Substitutions in a nanobody directed at ribosomal protein uL29

The target is the large ribosomal subunit protein uL29 from Candidatus Thorarchaeota.

Target sequence: MVRLTSKDIRKLTPAERQKNLDDLYDEMSRIRIESATGGGTQNPYRIRNVRRAIARILTIQHQEEPEASE

Starting nanobody, numbered sequentially along the chain: QVQLVESGGGLVQAGGSLRLSCAASESIFRNYHMGWFRQAPGPEREFVATIHGLIRLTYYRNSVKGRFTISRDNAKNTVYLQMNNMKPEDTAVYYCAAAERFDSLDPGDYDYWGQGTQVTVSS

Here is the predicted structure of the unmutated complex.
């Protein structure tokens, strides 16, 4: 079972984290296109995994920013 | 039945480049981390590279860092191994593999394996 852990995210630099967010947003866009064309099997577990990955990266970004929001 | 299929192997001259592909079933691709191993005559399969199933987090055998790049195309359920500046010691059968754990170097932690593709680097 694929998981994105805080340990995995902390191995990335802030710039790498942003690049991964961009890629995950692109992944969500591709999933929507595949769903709209009706040709591919929509994978609800993949959608959920991508959404959770986005949320975890955003959480780590927030925790490691210089206290702007805390 | 057929869950991982490698392609792109062949003969290349030293210094050349080759790209391997691994087409995975959707269920493997979405639930596992993907990697490459290789087996030369003699010793067991050795780890080459792995890529995280959800993000661009990669891990490489030291001897291939800077020369090989693992990547994935989520739309095609495919993982690639781009091999540049190849050397005769890169000659091996290359295997695509999948594991639940990221960054495992142990072949025993990998649950699914392709049939392998031969890569030969001539001097």
């Amino acid at each position: 079972m694929v998981r994105l852990t805080s340990k995995d995210i902390r191995k990335l630099t802030p710039a790498e984290r942003q690049k991964n967010l961009d890629d995950l947003y692109d992944e969500m866009s591709r999933i929507r296109i595949e769903s709209a064309t009706g040709g591919g099997t929509q994978n609800p577990y993949r959608i959920r995994n991508v959404r959770r990955a986005i949320a975890r990266i955003l959480t780590i970004q927030h925790q490691e920013e210089p206290e702007a929001s805390e | 039945q057929v869950q991982l299929v490698e392609s792109g192997g062949g003969l290349v001259q030293a210094g050349g480049s080759l790209r391997l592909s691994c087409a995975a079933s959707e269920s493997i691709f979405r639930n596992y981390h993907m990697g490459w191993f290789r087996q030369a005559p003699g010793p067991e399969r050795e780890f080459v590279a792995t890529i995280h199933g959800l993000i661009r987090l990669t891990y490489y055998r030291n001897s291939v860092k800077g020369r090989f790049t693992i990547s994935r195309d989520n739309a095609k359920n495919t993982v690639y191994l781009q091999m540049n500046n190849m050397k005769p010691e890169d000659t091996a059968v290359y295997y695509c593999a999948a594991a639940e754990r990221f960054d495992s170097l142990d072949p025993g932690d990998y649950d699914y394996w392709g049939q392998g593709t031969q890569v030969t680097v001539s001097s």

All structures and binding outcomes here are computed predictions, with no affinity measurements to support them.

1. The first design carries His52Leu + Leu54Ile + Phe102Tyr. In CDR2, His52 hydrogen-bonds to target Asp8 and the Arg3 backbone and touches Leu4, while Leu54 rests against target Val2, Arg3 and Asn49. Phe102, in CDR3, only grazes target Asp8 and Lys11. The modelled interface deteriorates, and the starting sequence remains the working design. No reliable binding geometry emerges, although leucine's inability to replace the histidine's hydrogen bonds is a possible cause.

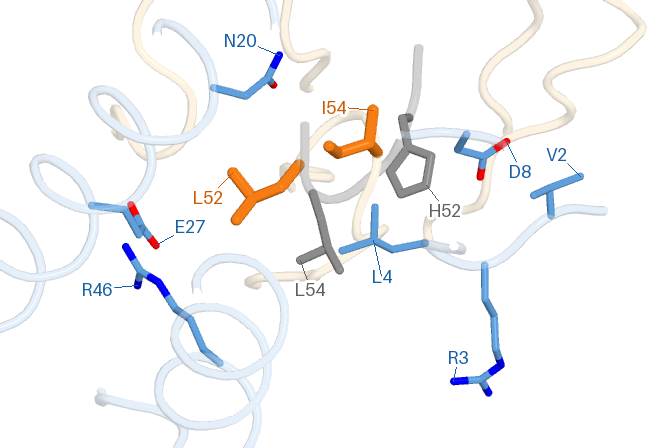
Leu54Ile and His52Leu near target Val2, Arg3, Leu4 and Asp8, with old side chains in gray, new ones in orange and target residues in blue. Only one of the repeated predictions is pictured each time, with dashes for its possible hydrogen bonds; the text counts only contacts that most of the models share.

2. Gly53Gln + Leu54Phe + Arg56Lys alters CDR2 alone. Beside Leu54, the Gly53 backbone hydrogen-bonds to target Arg46. Arg56 forms a salt bridge with target Asp23 and, through its backbone, a hydrogen bond to Asn20. This is a poorer predicted binder, and its position on the target is uncertain. Lysine conserves the charge, but the added bulk at 53 and 54 may crowd the loop.

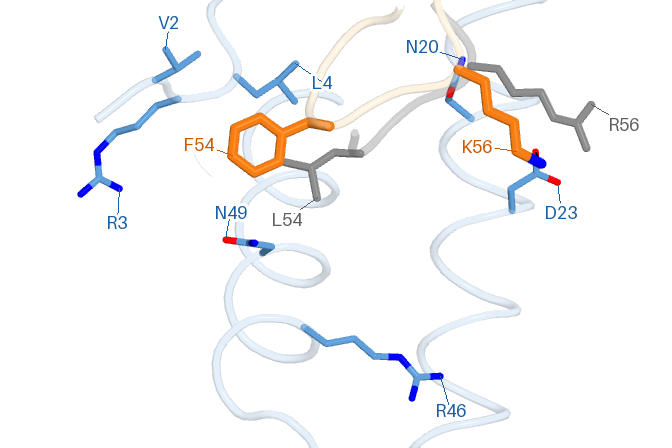
Leu54Phe and Arg56Lys near target Val2, Asn20, Asp23 and Asn49.

3. Tyr32Val + Ile55Leu + Arg56Ser replaces a CDR1 tyrosine that brushes target Val2, an isoleucine lying against target Leu4 and Asn20, and the salt-bridging arginine. The modelled interface deteriorates. No dependable structure shows why, though serine cannot supply the positive charge that paired with target Asp23.

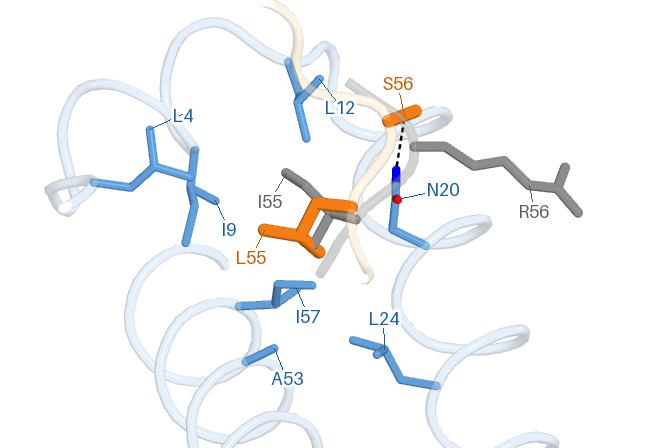
Ile55Leu and Arg56Ser near target Leu4, Ile9, Leu12 and Asn20.

4. Leu54Ser + Ile55Val + Arg56Lys shortens the CDR2 side chains that meet target Val2, Leu4 and Asp23, respectively. The result is a poorer predicted binder. The complex is not modelled with confidence, but smaller residues at 54 and 55 would plausibly bury less nonpolar surface.

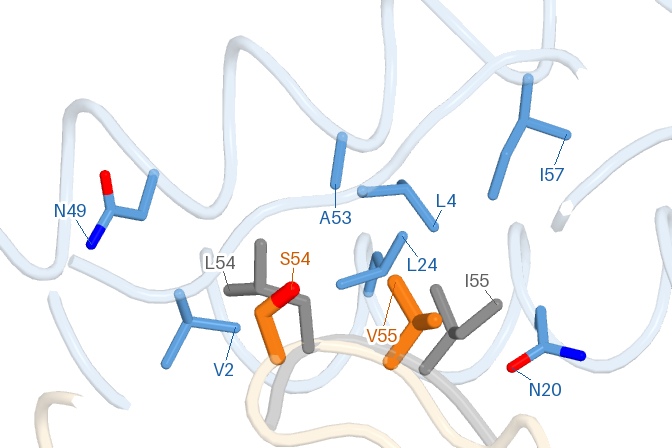
Ile55Val and Leu54Ser near target Val2, Leu4, Asn20 and Asn49.

5. Arg30Tyr + Arg56Pro + Glu100Asp reaches all three loops. Arg30 skims target Val2, Asn43, Tyr45 and Arg46, Arg56 pairs with target Asp23, and Glu100 hydrogen-bonds to the backbone of target Met1. Again the modelled interface deteriorates, leaving no trustworthy arrangement to inspect. Proline removes a charge and constrains the backbone, and aspartate has less reach than glutamate, so either could contribute.

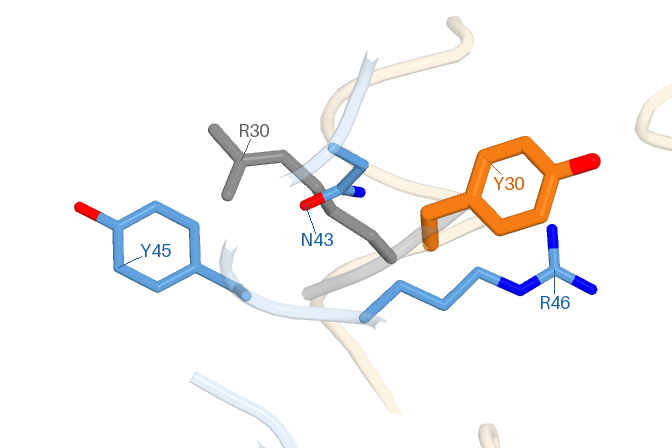
Arg30Tyr near target Asn43, Tyr45 and Arg46.

6. Ile55Phe changes only the residue that sits against target Leu4 and Asn20. The design is a poorer predicted binder. Its contacts cannot be assigned, but since phenylalanine is also hydrophobic, the size or flat shape of the ring is the likelier problem.

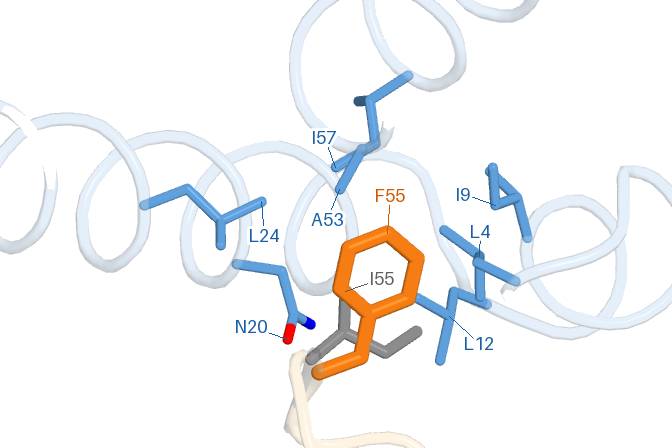
Ile55Phe among target Leu4, Ile9, Leu12, Asn20 and Leu24.

7. Leu54Thr + Leu57Tyr + Glu100Thr replaces the leucine beside target Val2, a second CDR2 leucine lying along target Asp8 and Lys11, and the glutamate bonded to target Met1. The modelled interface deteriorates, so the starting sequence is still the working design. With no settled placement of the nanobody, lost nonpolar contact at 54 is only one candidate explanation.

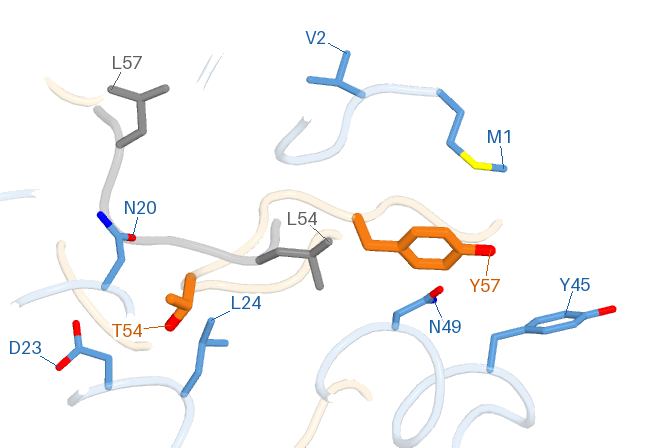
Leu54Thr and Leu57Tyr, shown with target Met1, Val2, Asn20, Asp23 and Asn49.

8. Arg30Gln + Asn31Leu + His33Asn is confined to CDR1. Arg30 makes only glancing contacts, including one with target Arg46. Asn31 shares a backbone-to-backbone hydrogen bond with target Val2, which His33 also touches. The modelled interface improves greatly, and this becomes the working design. Gln30 hydrogen-bonds to target Asn43 and engages Arg46 through both a backbone hydrogen bond and close contact. Leu31 keeps the bond to target Val2 and now nestles against Met1, Tyr45 and Arg46. Asn33 still touches target Val2, and Leu54 gains target Val50. Added nonpolar burial and the removal of a positive charge near target Arg46 probably help, but the substitutions cannot be credited separately.

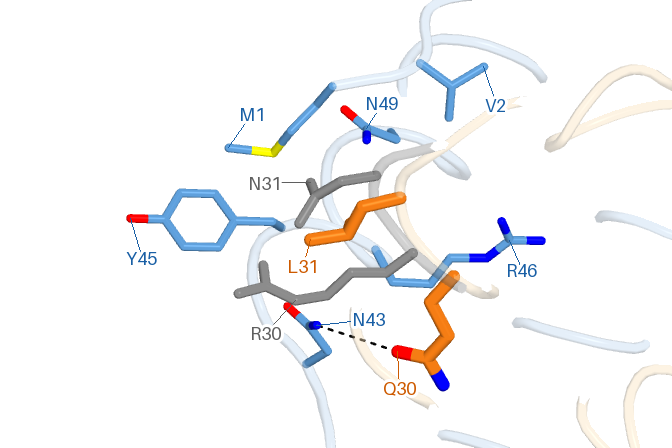
Asn31Leu and Arg30Gln near target Met1, Val2, Asn43, Tyr45 and Arg46.

9. Asn33Gln lengthens the side chain beside target Val2 by one methylene group. It gives a far poorer predicted binder, with no credible docking arrangement. The amide chemistry is unchanged and the larger histidine was accommodated at the start, so shape or amide placement may matter more than size.

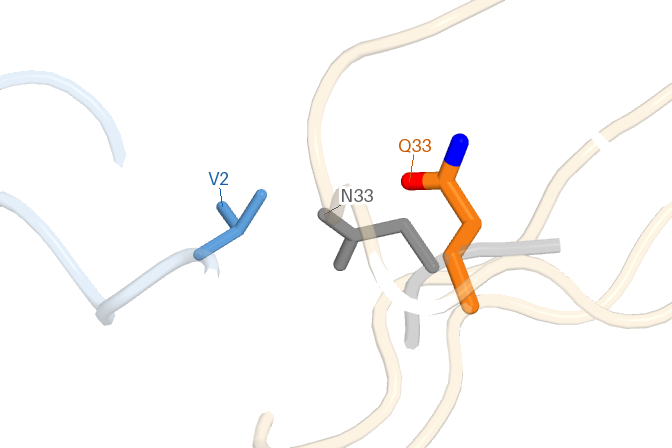
Asn33Gln beside target Val2.

10. Gln30Ser + Leu31Asn + Leu105Arg changes the CDR1 residues facing target Asn43, Tyr45 and Arg46, along with a CDR3 leucine that has no persistent target contact. The modelled interface deteriorates. Ser30 and Asn31 retain the backbone hydrogen bonds, but the bond to target Asn43 and the packing against Tyr45 and Arg46 disappear. Asn33 loses target Val2, Leu54 loses target Val50, and Arg105 finds no partner. This suggests that the side chains at 30 and 31 supply something the backbone alone cannot.

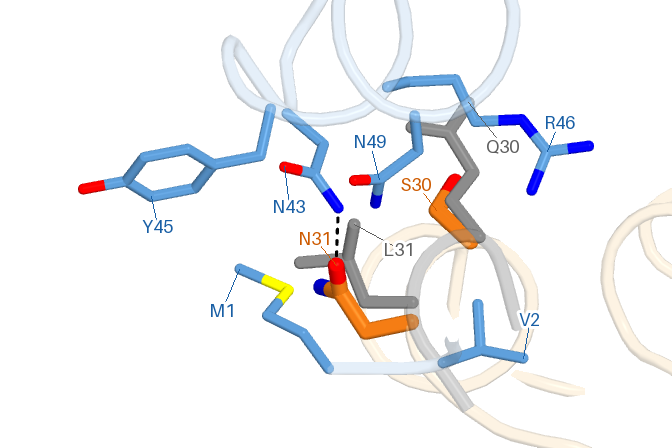
Leu31Asn and Gln30Ser near target Met1, Asn43, Tyr45 and Arg46.

11. In Tyr32Arg + Arg56Lys + Asp103Asn, the old tyrosine grazes target Val2. Arg56 lies against target Asn20, near Lys19, and pairs with Asp23, while Asp103 in CDR3 now forms a salt bridge with target Lys7. The design is a much poorer predicted binder. Arg32 remains marginal, Lys56 keeps the salt bridge but no longer lies against target Asn20, and Asn103 trades its salt bridge for a hydrogen bond to target Asp8. Tyr59 and Glu100 gain hydrogen bonds to target Lys11 and Val2, respectively, but Gln30 and Gly53 lose theirs to target Arg46, and Leu54 loses target Arg3. Extra net positive charge may be unwelcome on a site rich in lysine and arginine.

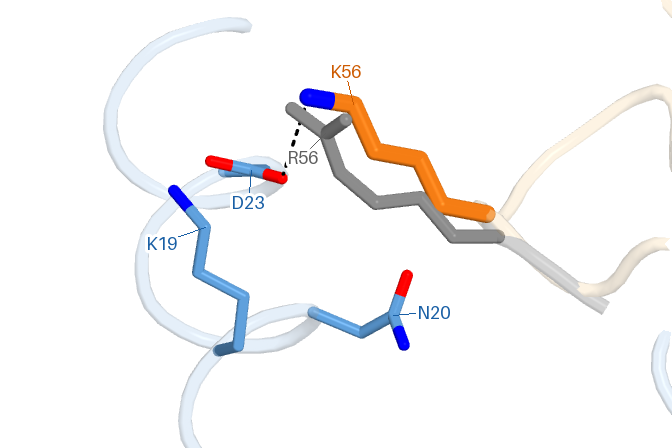
Arg56Lys near target Lys19, Asn20 and Asp23.

12. Leu54His + Arg56Leu + Glu100Pro removes the leucine touching target Val2, Arg3, Asn49 and Val50, the arginine paired with target Asp23, and the glutamate at target Met1. The modelled interface deteriorates sharply. No definite complex is predicted, perhaps because a nonpolar contact, a salt bridge and a hydrogen bond are all disturbed together.

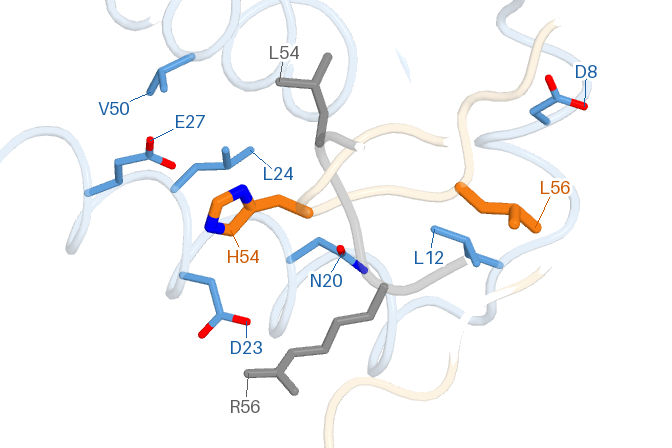
Leu54His and Arg56Leu, shown with target Asn20, Asp23, Leu24 and Val50.

13. Ile55Leu + Arg101Asn + Leu105Glu changes the isoleucine against target Leu4 and Asn20 and two CDR3 residues with no lasting target contact. This is a better predicted binder and becomes the working design. Leu55 keeps the old contacts and extends to target Asp8 and Ile9, whereas Asn101 only brushes target Arg3 and Glu105 touches nothing consistently. Tyr32 now meets target Met1 and hydrogen-bonds to its backbone, and Glu100 gains a backbone bond with target Arg3. His52 gives up target Leu4, and Leu54 gives up target Arg3. Leucine's branching may fit better, and the more negative CDR3 may suit the basic site. Ile55Leu also appeared in the poorer design 3, so its own contribution remains uncertain.

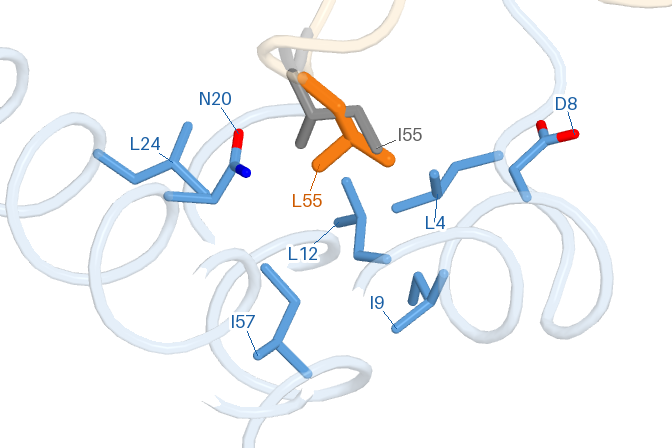
Ile55Leu among target Leu4, Asp8, Ile9 and Asn20.

14. Leu54Gln puts an amide where leucine contacts target Val2, Asn49 and Val50. The modelled interface deteriorates greatly. Gln54 still touches target Val2 and hydrogen-bonds to the Asn49 backbone, but it loses Val50, and both Leu31 and Gly53 lose their hold on target Arg46. The new hydrogen bond apparently cannot compensate for leucine's nonpolar fit.

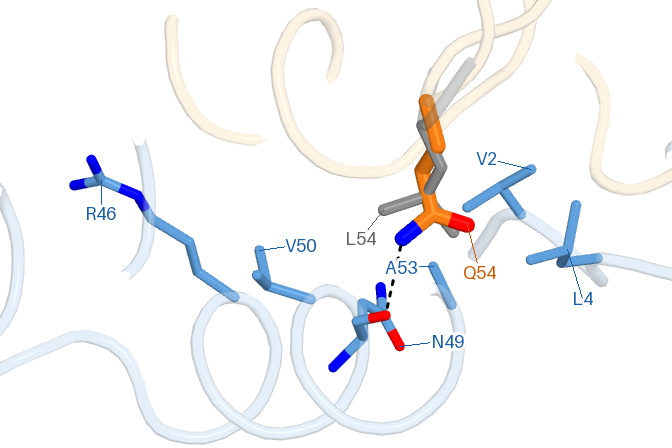
Leu54Gln near target Val2, Arg46, Asn49 and Val50.

15. Leu57Arg + Phe102Leu + Asp103Glu acts around target Asp8. Leu57 and Phe102 both rest against it, Leu57 also meets target Lys11, and nearby Asp103 forms salt bridges with target Lys7 and Lys11. A far poorer predicted binder results. The binding geometry is unresolved, though an arginine beside target Lys11 could be repelled, and the longer acid might be misaligned.

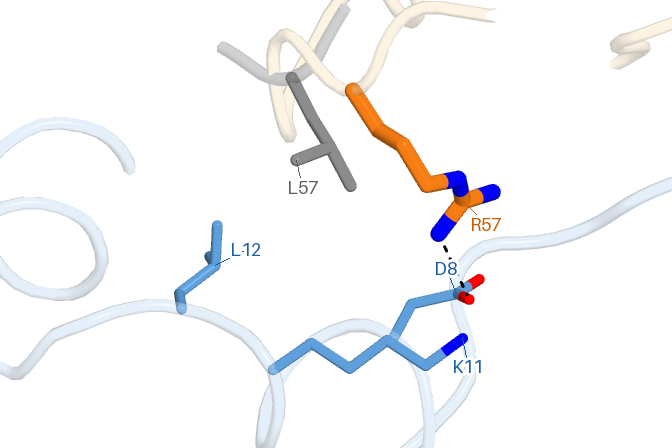
Leu57Arg near target Asp8, Lys11 and Leu12.

16. Gly53Val adds a side chain to a residue whose backbone hydrogen-bonds to target Arg46. The modelled interface improves, and this becomes the working design. Val53 preserves that bond and adds contact with target Val2. Gln30 loses its packing against target Arg46, Asn33 its contact with target Val2, and Glu100 its hydrogen bond to target Met1. A compact hydrophobic group probably fills space beside target Val2 well enough to outweigh these losses.

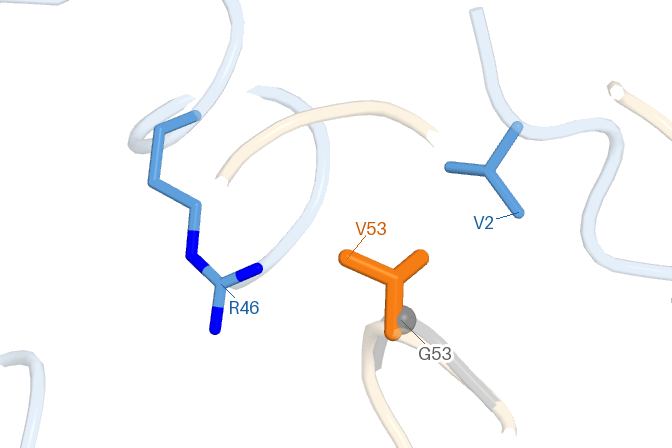
Gly53Val near target Val2 and Arg46.

17. Leu54Asn replaces a leucine now surrounded by target Val2, Leu4, Asn49 and Val50. The design is a much poorer predicted binder. Asn54 abandons those contacts, instead touching target Ala53 and hydrogen-bonding to Arg46 and, through its backbone, Asn20. Val53 loses its bond to target Arg46, although Gln30 regains its packing there and framework Arg72 is no longer close to that like charge. As with glutamine, polar bonds seem a poor exchange for hydrophobic burial.

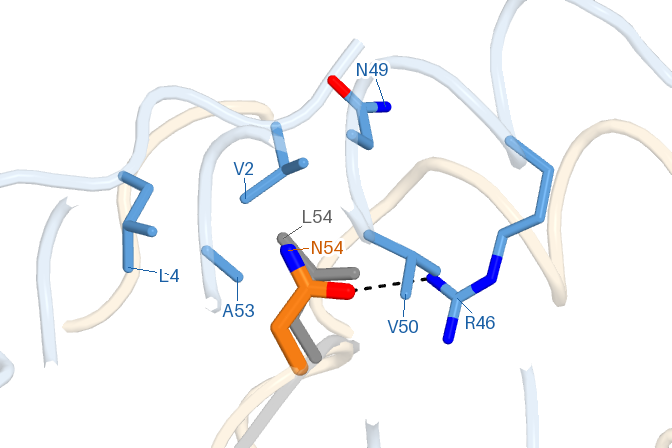
Leu54Asn near target Val2, Leu4, Arg46, Val50 and Ala53.

18. Leu31Tyr + Arg56Ser + Asp103Ile alters the leucine set against target Met1, Tyr45 and Arg46, the arginine paired with target Asp23, and the aspartate paired with target Lys7 and Lys11. The modelled interface deteriorates severely, and no reliable complex remains. Removing the salt bridges is a plausible cause, and tyrosine may also be too large at 31.

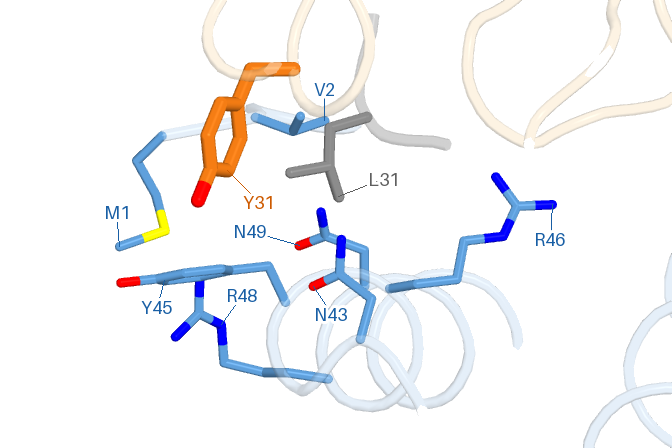
Leu31Tyr near target Met1, Val2, Tyr45 and Arg46.

19. Gln30Leu + Tyr32Ala + Arg56Leu replaces residues that form polar links to target Asn43, Met1 and Asp23, respectively. This is a far poorer predicted binder, and it is not retained. Its placement is too uncertain to read, but none of the new side chains can form a hydrogen bond or salt bridge.

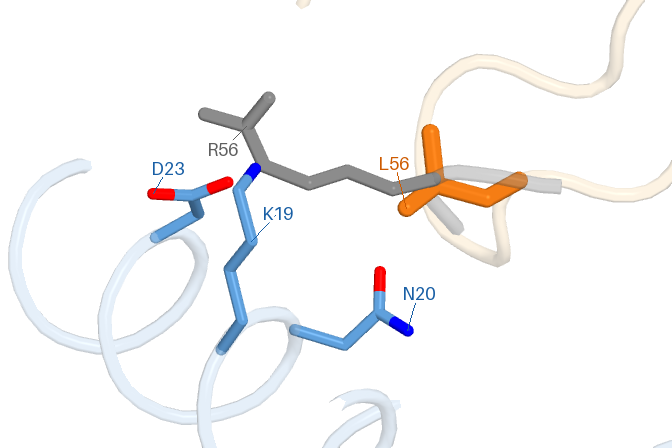
Arg56Leu near target Lys19, Asn20 and Asp23.

The best overall is design 16, which accumulates Arg30Gln + Asn31Leu + His33Asn + Gly53Val + Ile55Leu + Arg101Asn + Leu105Glu. It is a far better predicted binder than the starting nanobody, and its interface is modelled with confidence.

Final sequence: QVQLVESGGGLVQAGGSLRLSCAASESIFQLYNMGWFRQAPGPEREFVATIHVLLRLTYYRNSVKGRFTISRDNAKNTVYLQMNNMKPEDTAVYYCAAAENFDSEDPGDYDYWGQGTQVTVSS

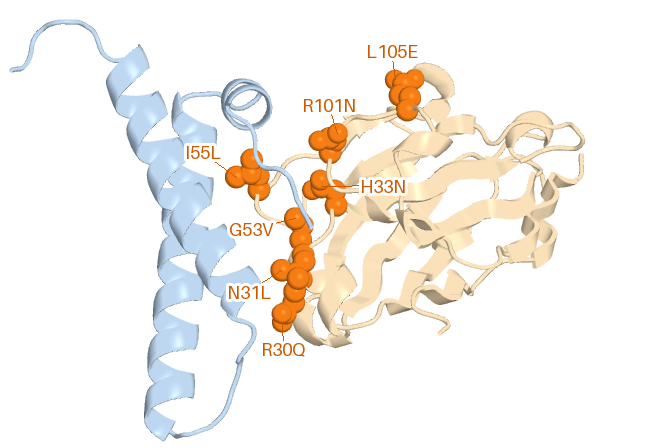
The final complex, with the target in pale blue, the nanobody in pale orange and the side chains that differ from the start as orange spheres.

The predictions favor a binder that covers the target's N-terminal residues and adjoining helices with small or medium aliphatic side chains. Leu31 lies against target Met1, Tyr45 and Arg46, Val53 against target Val2, Leu54 between target Val2, Leu4, Asn49 and Val50, and Leu55 against target Leu4 and Ile9. Leu57 continues the surface over target Asp8, Lys11 and Leu12. The evidence is most direct for valine at 53 and leucine at 54, where single substitutions isolate the effect.

Around these contacts, the predictions favor matched polar groups: Gln30 for target Asn43, Tyr32 for the target Met1 backbone, His52 for target Asp8, Arg56 for target Asp23, and Asp103 for target Lys7 and Lys11. Backbone hydrogen bonds to target Val2, Arg3, Asn20 and Arg46 complete the interface. Every design that replaces Arg56 or Asp103 is a poorer predicted binder, though each also carries other substitutions. The predictions disfavor amides at 54, phenylalanine at 55 and glutamine at 33, and, less certainly, added positive charge on the binder.